The target, a C40 family peptidase from Flavobacteriia (possibly just one domain of it): MTNIQLFLKNILLKRIVVSFFFSTIIFFNSFTQENSLLDTLKKANNSNQVDVLITYAKKYLGTPYRSAGTTPSGFDCSGFISFVFSNFGIPLVHSSYGMAEFGETVKLADIRPGDLMFFKGRNVNSSRIGHVAMVVDVKEDGIYFIHSSSSNGVIINNFKTSKYYIARYVTTKRLDFGQKFQKK

The starting binder, a 124-residue nanobody: QVQLVESGGGLVQAGGSLKVSCAASGRGVSTSILAWFRQAPGKEREFVSGIGVHGGTQYADSVKGRFTISRDNTKNTVSLQMDSLKPEDTAVYYCAAIVWVVGRRRSFESTAYWGQGTQVTVSS

Backbone model:
């Protein structure tokens, strides 16, 4: 009822400003409501978005690797990450190289759960990104990441004890989840 | 663009059950998070339950074990089965869709869409 009453008041405002550019009215109608919704969603969950992503990703441990795979019948590295994010409507591209264009660069010392780690492919002498993983935990004994590996499917590895992934490490990115009101 | 229409609200005795449903239509619905929120008189709107595109679910602590969210992507509907209802569950229940897009500087930006709400009243 309260939200309906606010919409009715905004309808009266529309009759005063009869213009085919309705974007001004849309901005006016929704600026407070959008912030409250997203804040409420975060509070009621009792965990941040990262914890939800990690919990969901772990449900697919053991899923086999499949080149170009994007479903639970088999994932490639970026197919797994994009699938996990797509459950929450977040549209990551299906490409480890393309994913590395998103977010801000994070130093190894500053890595947190939810960060994306990027690695070279098979050729360690190439600087080209060929693999992606998501950090699920950071402990004194290492950085734990989940990924679809070509040899083992979806598994969790410890970066600190993996000579293979240490040698191939390229960068880490922290995704930016900004809010922008586009009201109707 | 996105339209959401709730149904199934009503009056029920404490301990009873009720199912509310939401028909969703428009661009981006099939790739959106769908959720239920509720607002009791004099209180802030609060999250009840959400469901992802692939069926991953979330529940507020106050409803875990009593409420079940489900989604039918072929009909674009989201439903909330509410069991063991308490007077404290009395509220207007709102369906919401959260649509993410790639924004400027390769950020992810969201827009929320709301239904009109359906009243659920639980009597003692």
């Amino acid at each position: 009822m309260t939200n309906i009453q606010l919409f009715l008041k905004n309808i009266l405002l529309k009759r005063i400003v009869v213009s085919f550019f309705f974007s001004t009215i849309i901005f006016f109608n929704s600026f407070t409501q959008e912030n409250s919704l997203l804040d409420t969603l975060k509070k009621a969950n009792n965990s941040n978005q990262v914890d939800v992503l990690i919990t969901y990703a772990k449900k697919y441990l053991g899923t086999p690797y499949r080149s170009a795979g994007t479903t639970p019948s088999g994932f490639d590295c970026s197919g797994f990450i994009s699938f996990v994010f797509s459950n929450f409507g977040i549209p990551l591209v299906h490409s480890s190289y393309g994913m590395a264009e998103f977010g801000e660069t994070v130093k190894l010392a500053d890595i947190r759960p939810g960060d994306l780690m990027f690695f070279k492919g098979r050729n360690v002498n190439s600087s080209r990104i060929g693999h992606v993983a998501m950090v699920v935990d950071v402990k004194e004994d290492g950085i734990y990441f989940i990924h679809s590996s070509s040899s083992n499917g979806v598994i969790i590895n410890n970066f600190k004890t993996s000579k293979y992934y240490i040698a191939r490490y390229v960068t880490t990115k922290r995704l930016d989840f900004g809010q922008k009101f586009q009201k109707k | 663009q996105v339209q959401l229409v709730e149904s199934g609200g009503g009056l029920v005795q404490a301990g009873g059950s009720l199912k509310v449903s939401c028909a969703a239509s428009g661009r981006g619905v099939s790739t959106s998070i769908l959720a239920w929120f509720r607002q009791a008189p004099g209180k802030e709107r609060e999250f009840v339950s959400g469901i992802g595109v692939h069926g991953g679910t979330q529940y507020a602590d106050s409803v875990k074990g009593r409420f079940t969210i489900s989604r039918d992507n072929t009909k674009n509907t989201v439903s909330l089965q509410m069991d063991s209802l308490k007077p404290e569950d009395t509220a207007v229940y709102y369906c919401a869709a959260i649509v993410w897009v790639v924004g400027r500087r390769r950020s992810f930006e969201s827009t929320a869409y709301w239904g009109q709400g359906t009243q659920v009243t639980v009597s003692s």

Residues are numbered sequentially along each chain, with no antibody scheme. All structures and outcomes here are computed, and none has been measured.

The site spans several helices and loops. The binder's CDR2 hydrogen-bonds around the target's Ser86 and Asn87. CDR3 covers a largely hydrophobic patch that includes Ile90, Pro91, Leu92, Phe102, Leu175 and Phe177. Two framework phenylalanines, 37 and 47, rest on the target helix running from Leu37 to Ala44. This starting nanobody is the first working design.

## Candidate 1: positions 106 and 108

Asparagine goes in place of Arg106 and lysine in place of Phe108, both in CDR3. The arginine lies against the target's Glu101 and Phe102, while the phenylalanine sits in the hydrophobic patch, its backbone bonded to Asp176 and Gly178. The candidate ranks lower, and no reliable pose emerges. Burying a charge in that patch is probably costly, though either mutation could be responsible.

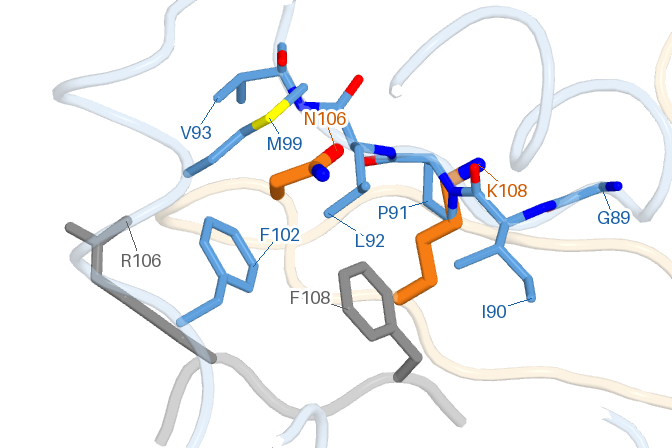
Asparagine 106 and lysine 108 overlaid on the earlier pose near the target's Ile90, Pro91, Leu92 and Phe102, with old side chains gray, new ones orange and target residues blue. Throughout, dashed lines are the polar contacts of just the one model drawn; a bond that most other predictions lack is treated as absent in the text.

## Candidate 2: position 106

Valine in place of Arg106 alters only the side chain facing the target's Glu101 and Phe102. Predicted affinity falls, and the binder cannot be placed with confidence. Valine branches close to the backbone and may sit awkwardly in this loop, but there are no contacts to check that against.

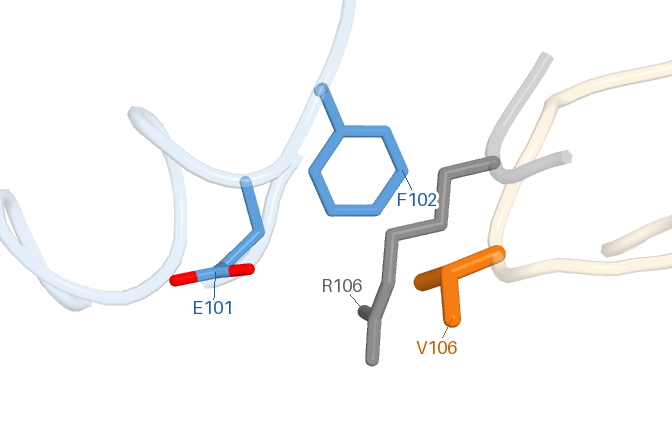
Valine in place of Arg106, overlaid on the earlier pose beside the target's Glu101 and Phe102.

## Candidate 3: position 107

Next is threonine in place of Ser107, which rests on the target's Asp176. The ranking is essentially unchanged. The pose shifts and threonine only grazes Asp176, so the extra methyl seems to add nothing.

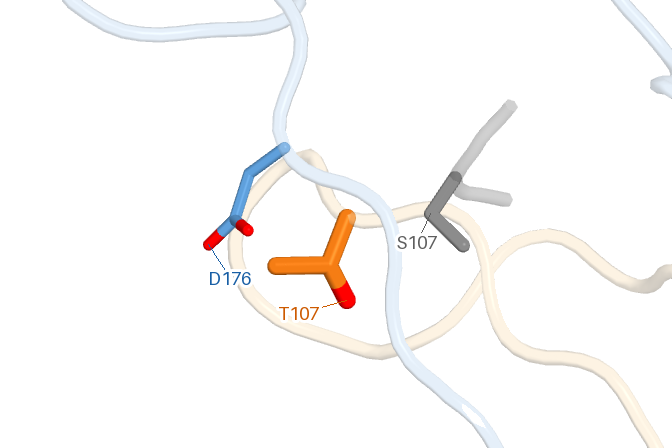
Threonine in place of Ser107, with the target's Asp176.

## Candidate 4: position 50

This candidate has glutamine in place of Gly50, a CDR2 residue with no steady target contact. It ranks higher and becomes the working design.

The glutamine brushes the target's Asn45, Gln49 and Phe88, and the binder resettles. Its Gly56 gains a backbone hydrogen bond to Asn87, and its Ile98 meets Leu41. Meanwhile Val53 stops packing against Asn87, and Phe108 loses its backbone bond to Gly178. The benefit may owe as much to this reseating as to glutamine's own light contacts.

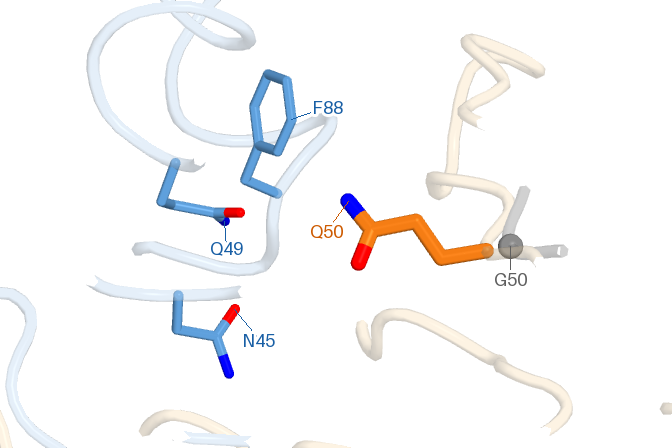
Glutamine in place of Gly50, with the target's Asn45, Gln49 and Phe88.

## Candidate 5: positions 54 and 108

Here we have leucine in place of His54 and valine in place of Phe108. The histidine lies against the target's Phe83 and Asn87 and hydrogen-bonds to Ser86 and Asn87, while the phenylalanine fills the hydrophobic patch. The pair is predicted to weaken binding sharply, and no dependable pose is found. Leucine cannot make side-chain hydrogen bonds and valine covers far less surface than a ring, so both may contribute.

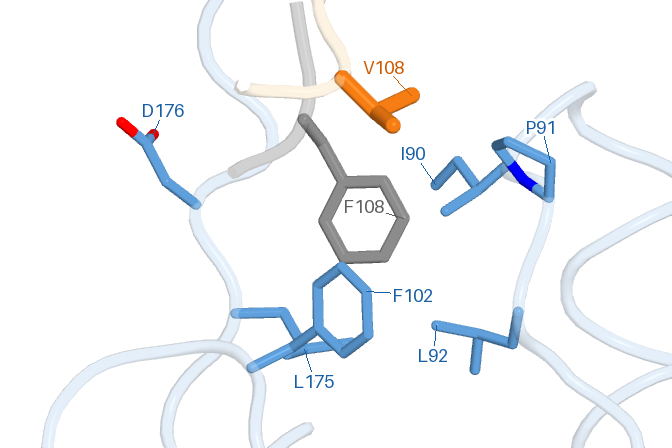
Valine in place of Phe108, overlaid on the earlier pose among the target's Ile90, Pro91, Leu92, Phe102 and Leu175.

## Candidate 6: position 35

The mutation is leucine in place of Ala35, a CDR1 residue that makes no consistent contact. Predicted affinity rises, and the working design takes on the leucine. It just reaches the target's Leu41, and the binder's Val53 packs against Asn87 again. The larger side chain may fill spare room beside the helix, although so light a contact is only a partial explanation.

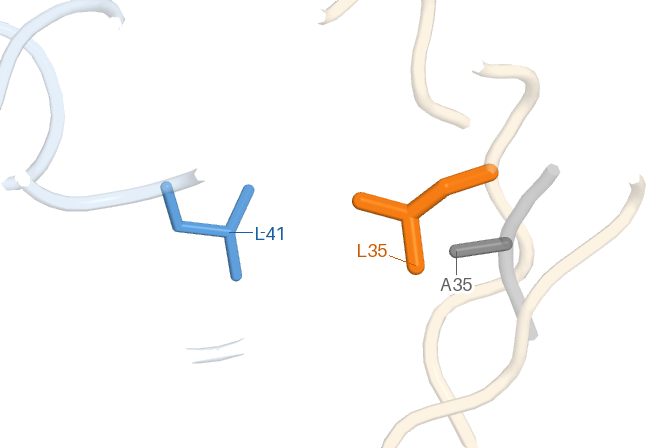
Leucine in place of Ala35, with the target's Leu41.

## Candidate 7: position 56

Valine goes in place of the binder's Gly56, whose backbone hydrogen-bonds to the target's Asn87. This candidate ranks far higher and is the new working design.

The valine packs against the target's Tyr56 and Asn87. Nearby, the binder's His54 gains a hydrogen bond to that tyrosine and packs against both it and Ser86. The backbone bonds from binder positions 55 and 56 to Asn87 go. Valine probably buries surface that glycine left open, and may steady the loop so that the histidine sits more snugly.

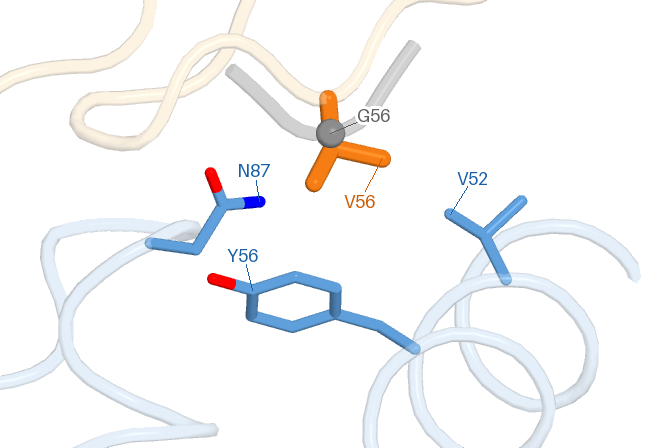
Valine in place of Gly56, with the target's Val52, Tyr56 and Asn87.

## Candidate 8: position 53

Isoleucine stands in place of Val53, which lies against the target's Asn87 and bonds to it through the backbone. Predicted affinity holds level, so valine stays. The pose moves but the same contacts remain, as one might expect when the hydrogen bonds belong to the main chain.

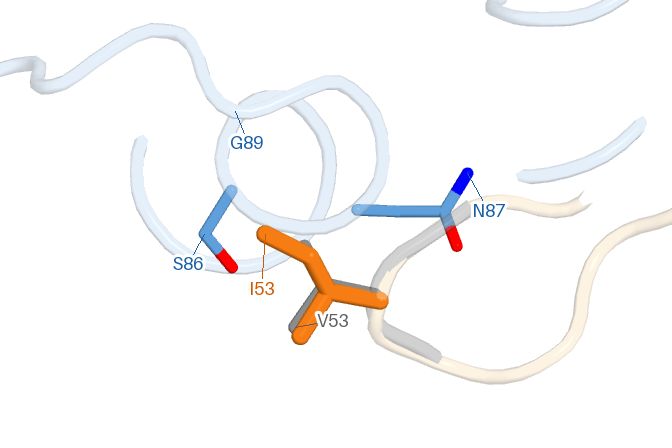
Isoleucine in place of Val53, with the target's Ser86, Asn87 and Gly89.

## Candidate 9: position 54

Now comes arginine in place of His54, which hydrogen-bonds to the target's Tyr56, Ser86 and Asn87 and packs against all three plus Phe83. Predicted affinity falls steeply.

Arginine keeps the bonds to Ser86 and Asn87 and reaches the backbone of Phe83, but it loses Tyr56 entirely and no longer packs against Ser86 or Asn87. In the shifted pose, the binder's Gln58 meets Asn48 while its Phe37 leaves Thr40. This spot appears to suit a compact polar ring, and hydrogen bonding from a long, charged chain is a poor substitute.

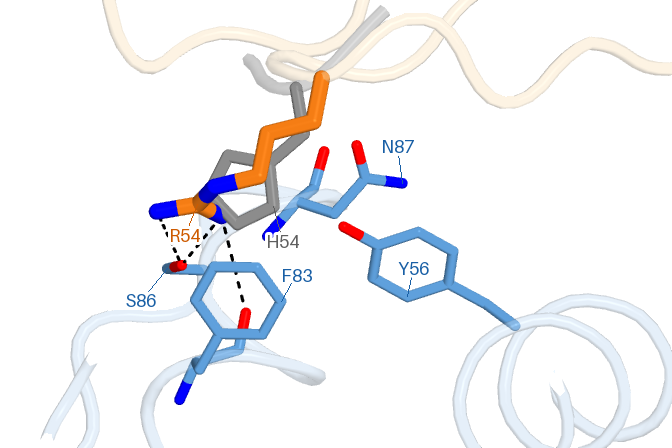
Arginine in place of His54, with the target's Tyr56, Phe83, Ser86 and Asn87.

## Candidate 10: position 31

In CDR1, isoleucine goes in place of Thr31, which only skims the target's Gly89. The candidate ranks about level with the working design and is not kept. Despite a shift in pose, isoleucine is just as peripheral, apparently with little to pack against.

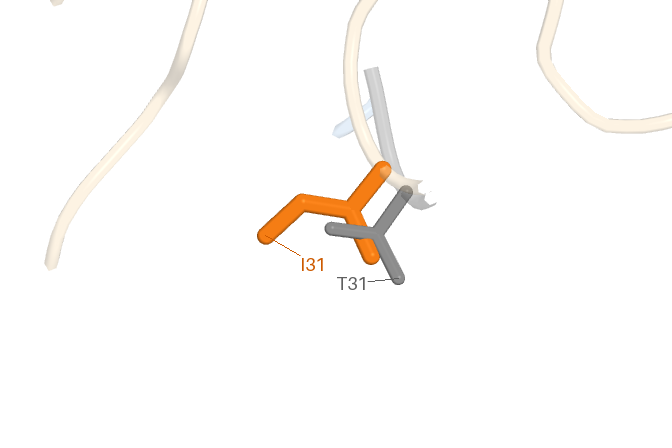
Isoleucine in place of Thr31, with no target residue close enough to draw.

## Candidate 11: positions 33 and 113

This candidate combines glycine in place of Ile33, which rests on the target's Phe88, with leucine in place of Tyr113, which has no steady contact. It ranks lower. Neither new residue holds on to the target, the pose shifts, and the binder's Gln50 loses a hydrogen bond it has been making to Gln49. Uncovering Phe88 is a plausible cause, though the tyrosine could matter to the shape of CDR3.

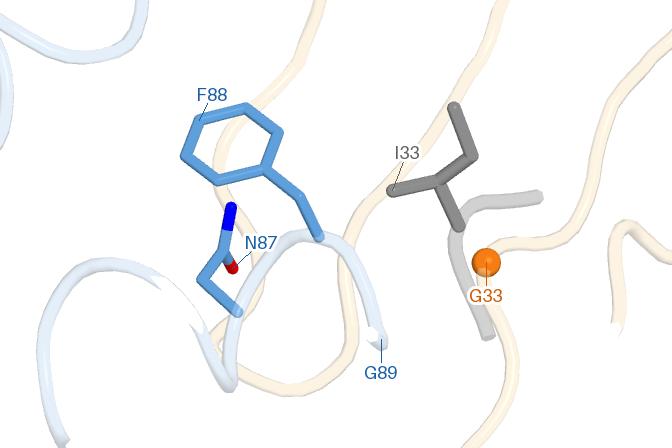
Glycine in place of Ile33, with the target's Asn87, Phe88 and Gly89.

## Candidate 12: position 106

Alanine in place of Arg106 trims the side chain that lies against the target's Glu101 and Phe102. Predicted affinity hardly moves, and the working design keeps arginine. Alanine still touches both residues, suggesting that neither length nor positive charge is required. Valine's lower rank, on an earlier background, may therefore reflect its branched shape.

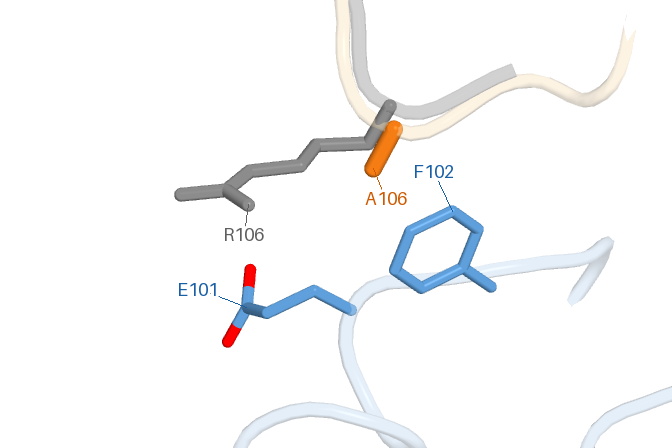
Alanine in place of Arg106, with the target's Glu101 and Phe102.

## Candidate 13: position 53

Leucine goes in place of Val53, the residue bonded to and packed against the target's Asn87. The ranking stays about the same, and so does the working design. Leucine preserves those contacts just as isoleucine does, so the exact aliphatic shape seems unimportant.

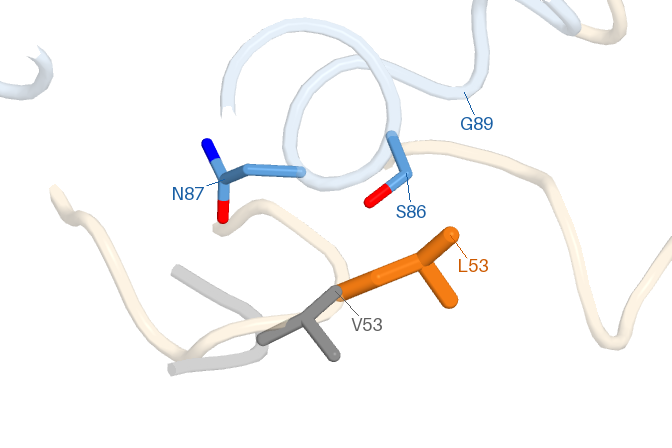
Leucine in place of Val53, with the target's Ser86, Asn87 and Gly89.

## Candidate 14: positions 100 and 108

Two rings change, with phenylalanine in place of Trp100 and histidine in place of Phe108. The tryptophan covers the target's Gly89, Ile90 and Phe177, next to the patch held by Phe108. Predicted affinity is little changed, and neither mutation is carried forward.

Position 100 gives up Phe177. Histidine 108 loses Leu92 and Leu175 but keeps Ile90, Pro91 and Phe102, adding a hydrogen bond to the Pro91 backbone. That bond may offset the lost packing, and a flat ring may preserve a fit that lysine and valine cannot.

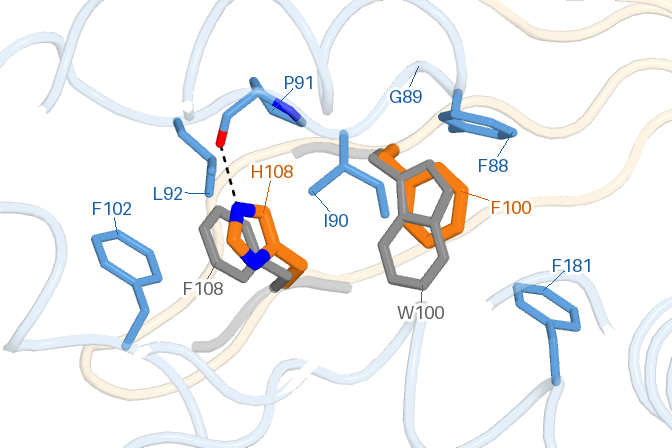
Phenylalanine in place of Trp100 and histidine in place of Phe108, with target residues including Gly89, Ile90, Pro91, Leu92 and Phe102.

## Candidate 15: positions 106 and 110

Histidine goes in place of both Arg106, which lies against the target's Glu101 and Phe102, and Ser110, which makes no steady contact. The pair is predicted to strengthen binding and joins the working design. His106 keeps both contacts and adds a hydrogen bond to Glu101, while His110 stays clear of the target. The new bond is an attractive explanation, but neither mutation is tested alone.

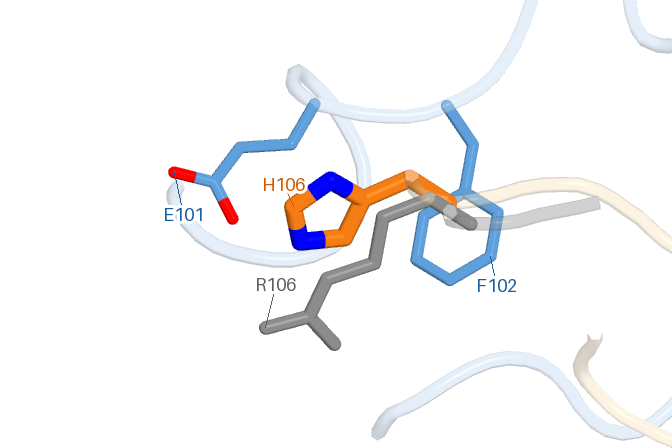
Histidine in place of Arg106, with the target's Glu101 and Phe102.

## The resulting design

Candidate 15 is the overall best, carrying Leu35, Gln50, Val56, His106 and His110. It ranks far higher than the start, and its interface is predicted with confidence.

Its sequence: QVQLVESGGGLVQAGGSLKVSCAASGRGVSTSILLWFRQAPGKEREFVSQIGVHGVTQYADSVKGRFTISRDNTKNTVSLQMDSLKPEDTAVYYCAAIVWVVGRRHSFEHTAYWGQGTQVTVSS

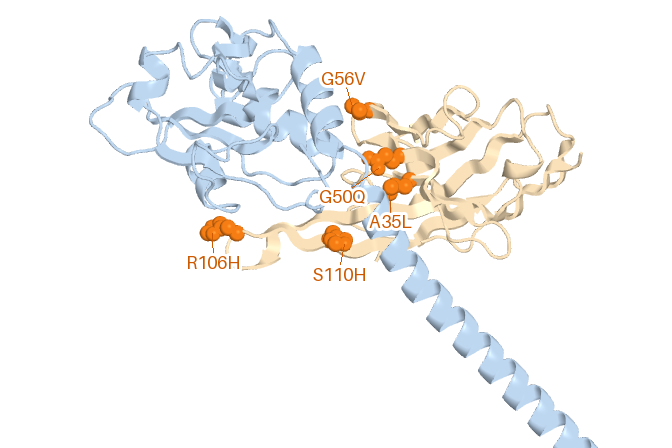
The whole final complex, with the target pale blue, the binder pale orange and side chains that differ from the start as orange spheres.

## What this target wants

The predictions favor a CDR2 fitted closely around the target's Tyr56, Ser86 and Asn87. That means histidine at binder position 54, valine at 56, and valine, isoleucine or leucine at 53, where the backbone does the hydrogen bonding. Glutamines at 50 and 58 supply hydrogen bonds to the target's Gln49.

Elsewhere they favor hydrophobic cover. The binder's Ile33 lies on Phe88, and its Phe37, Ile98 and Trp114 line the helix bearing Leu37 and Leu41, with leucine preferred to alanine at 35. Rings at 100 and 108 suit the patch around the target's Ile90 and Phe102. Histidine at 106, paired with His110, offers a bond to Glu101.

The predictions argue against arginine at 54 and valine at 106. Leucine at 54, lysine or valine at 108, asparagine at 106, glycine at 33 and leucine at 113 also warrant caution, though each appears only within a lower-ranking pair.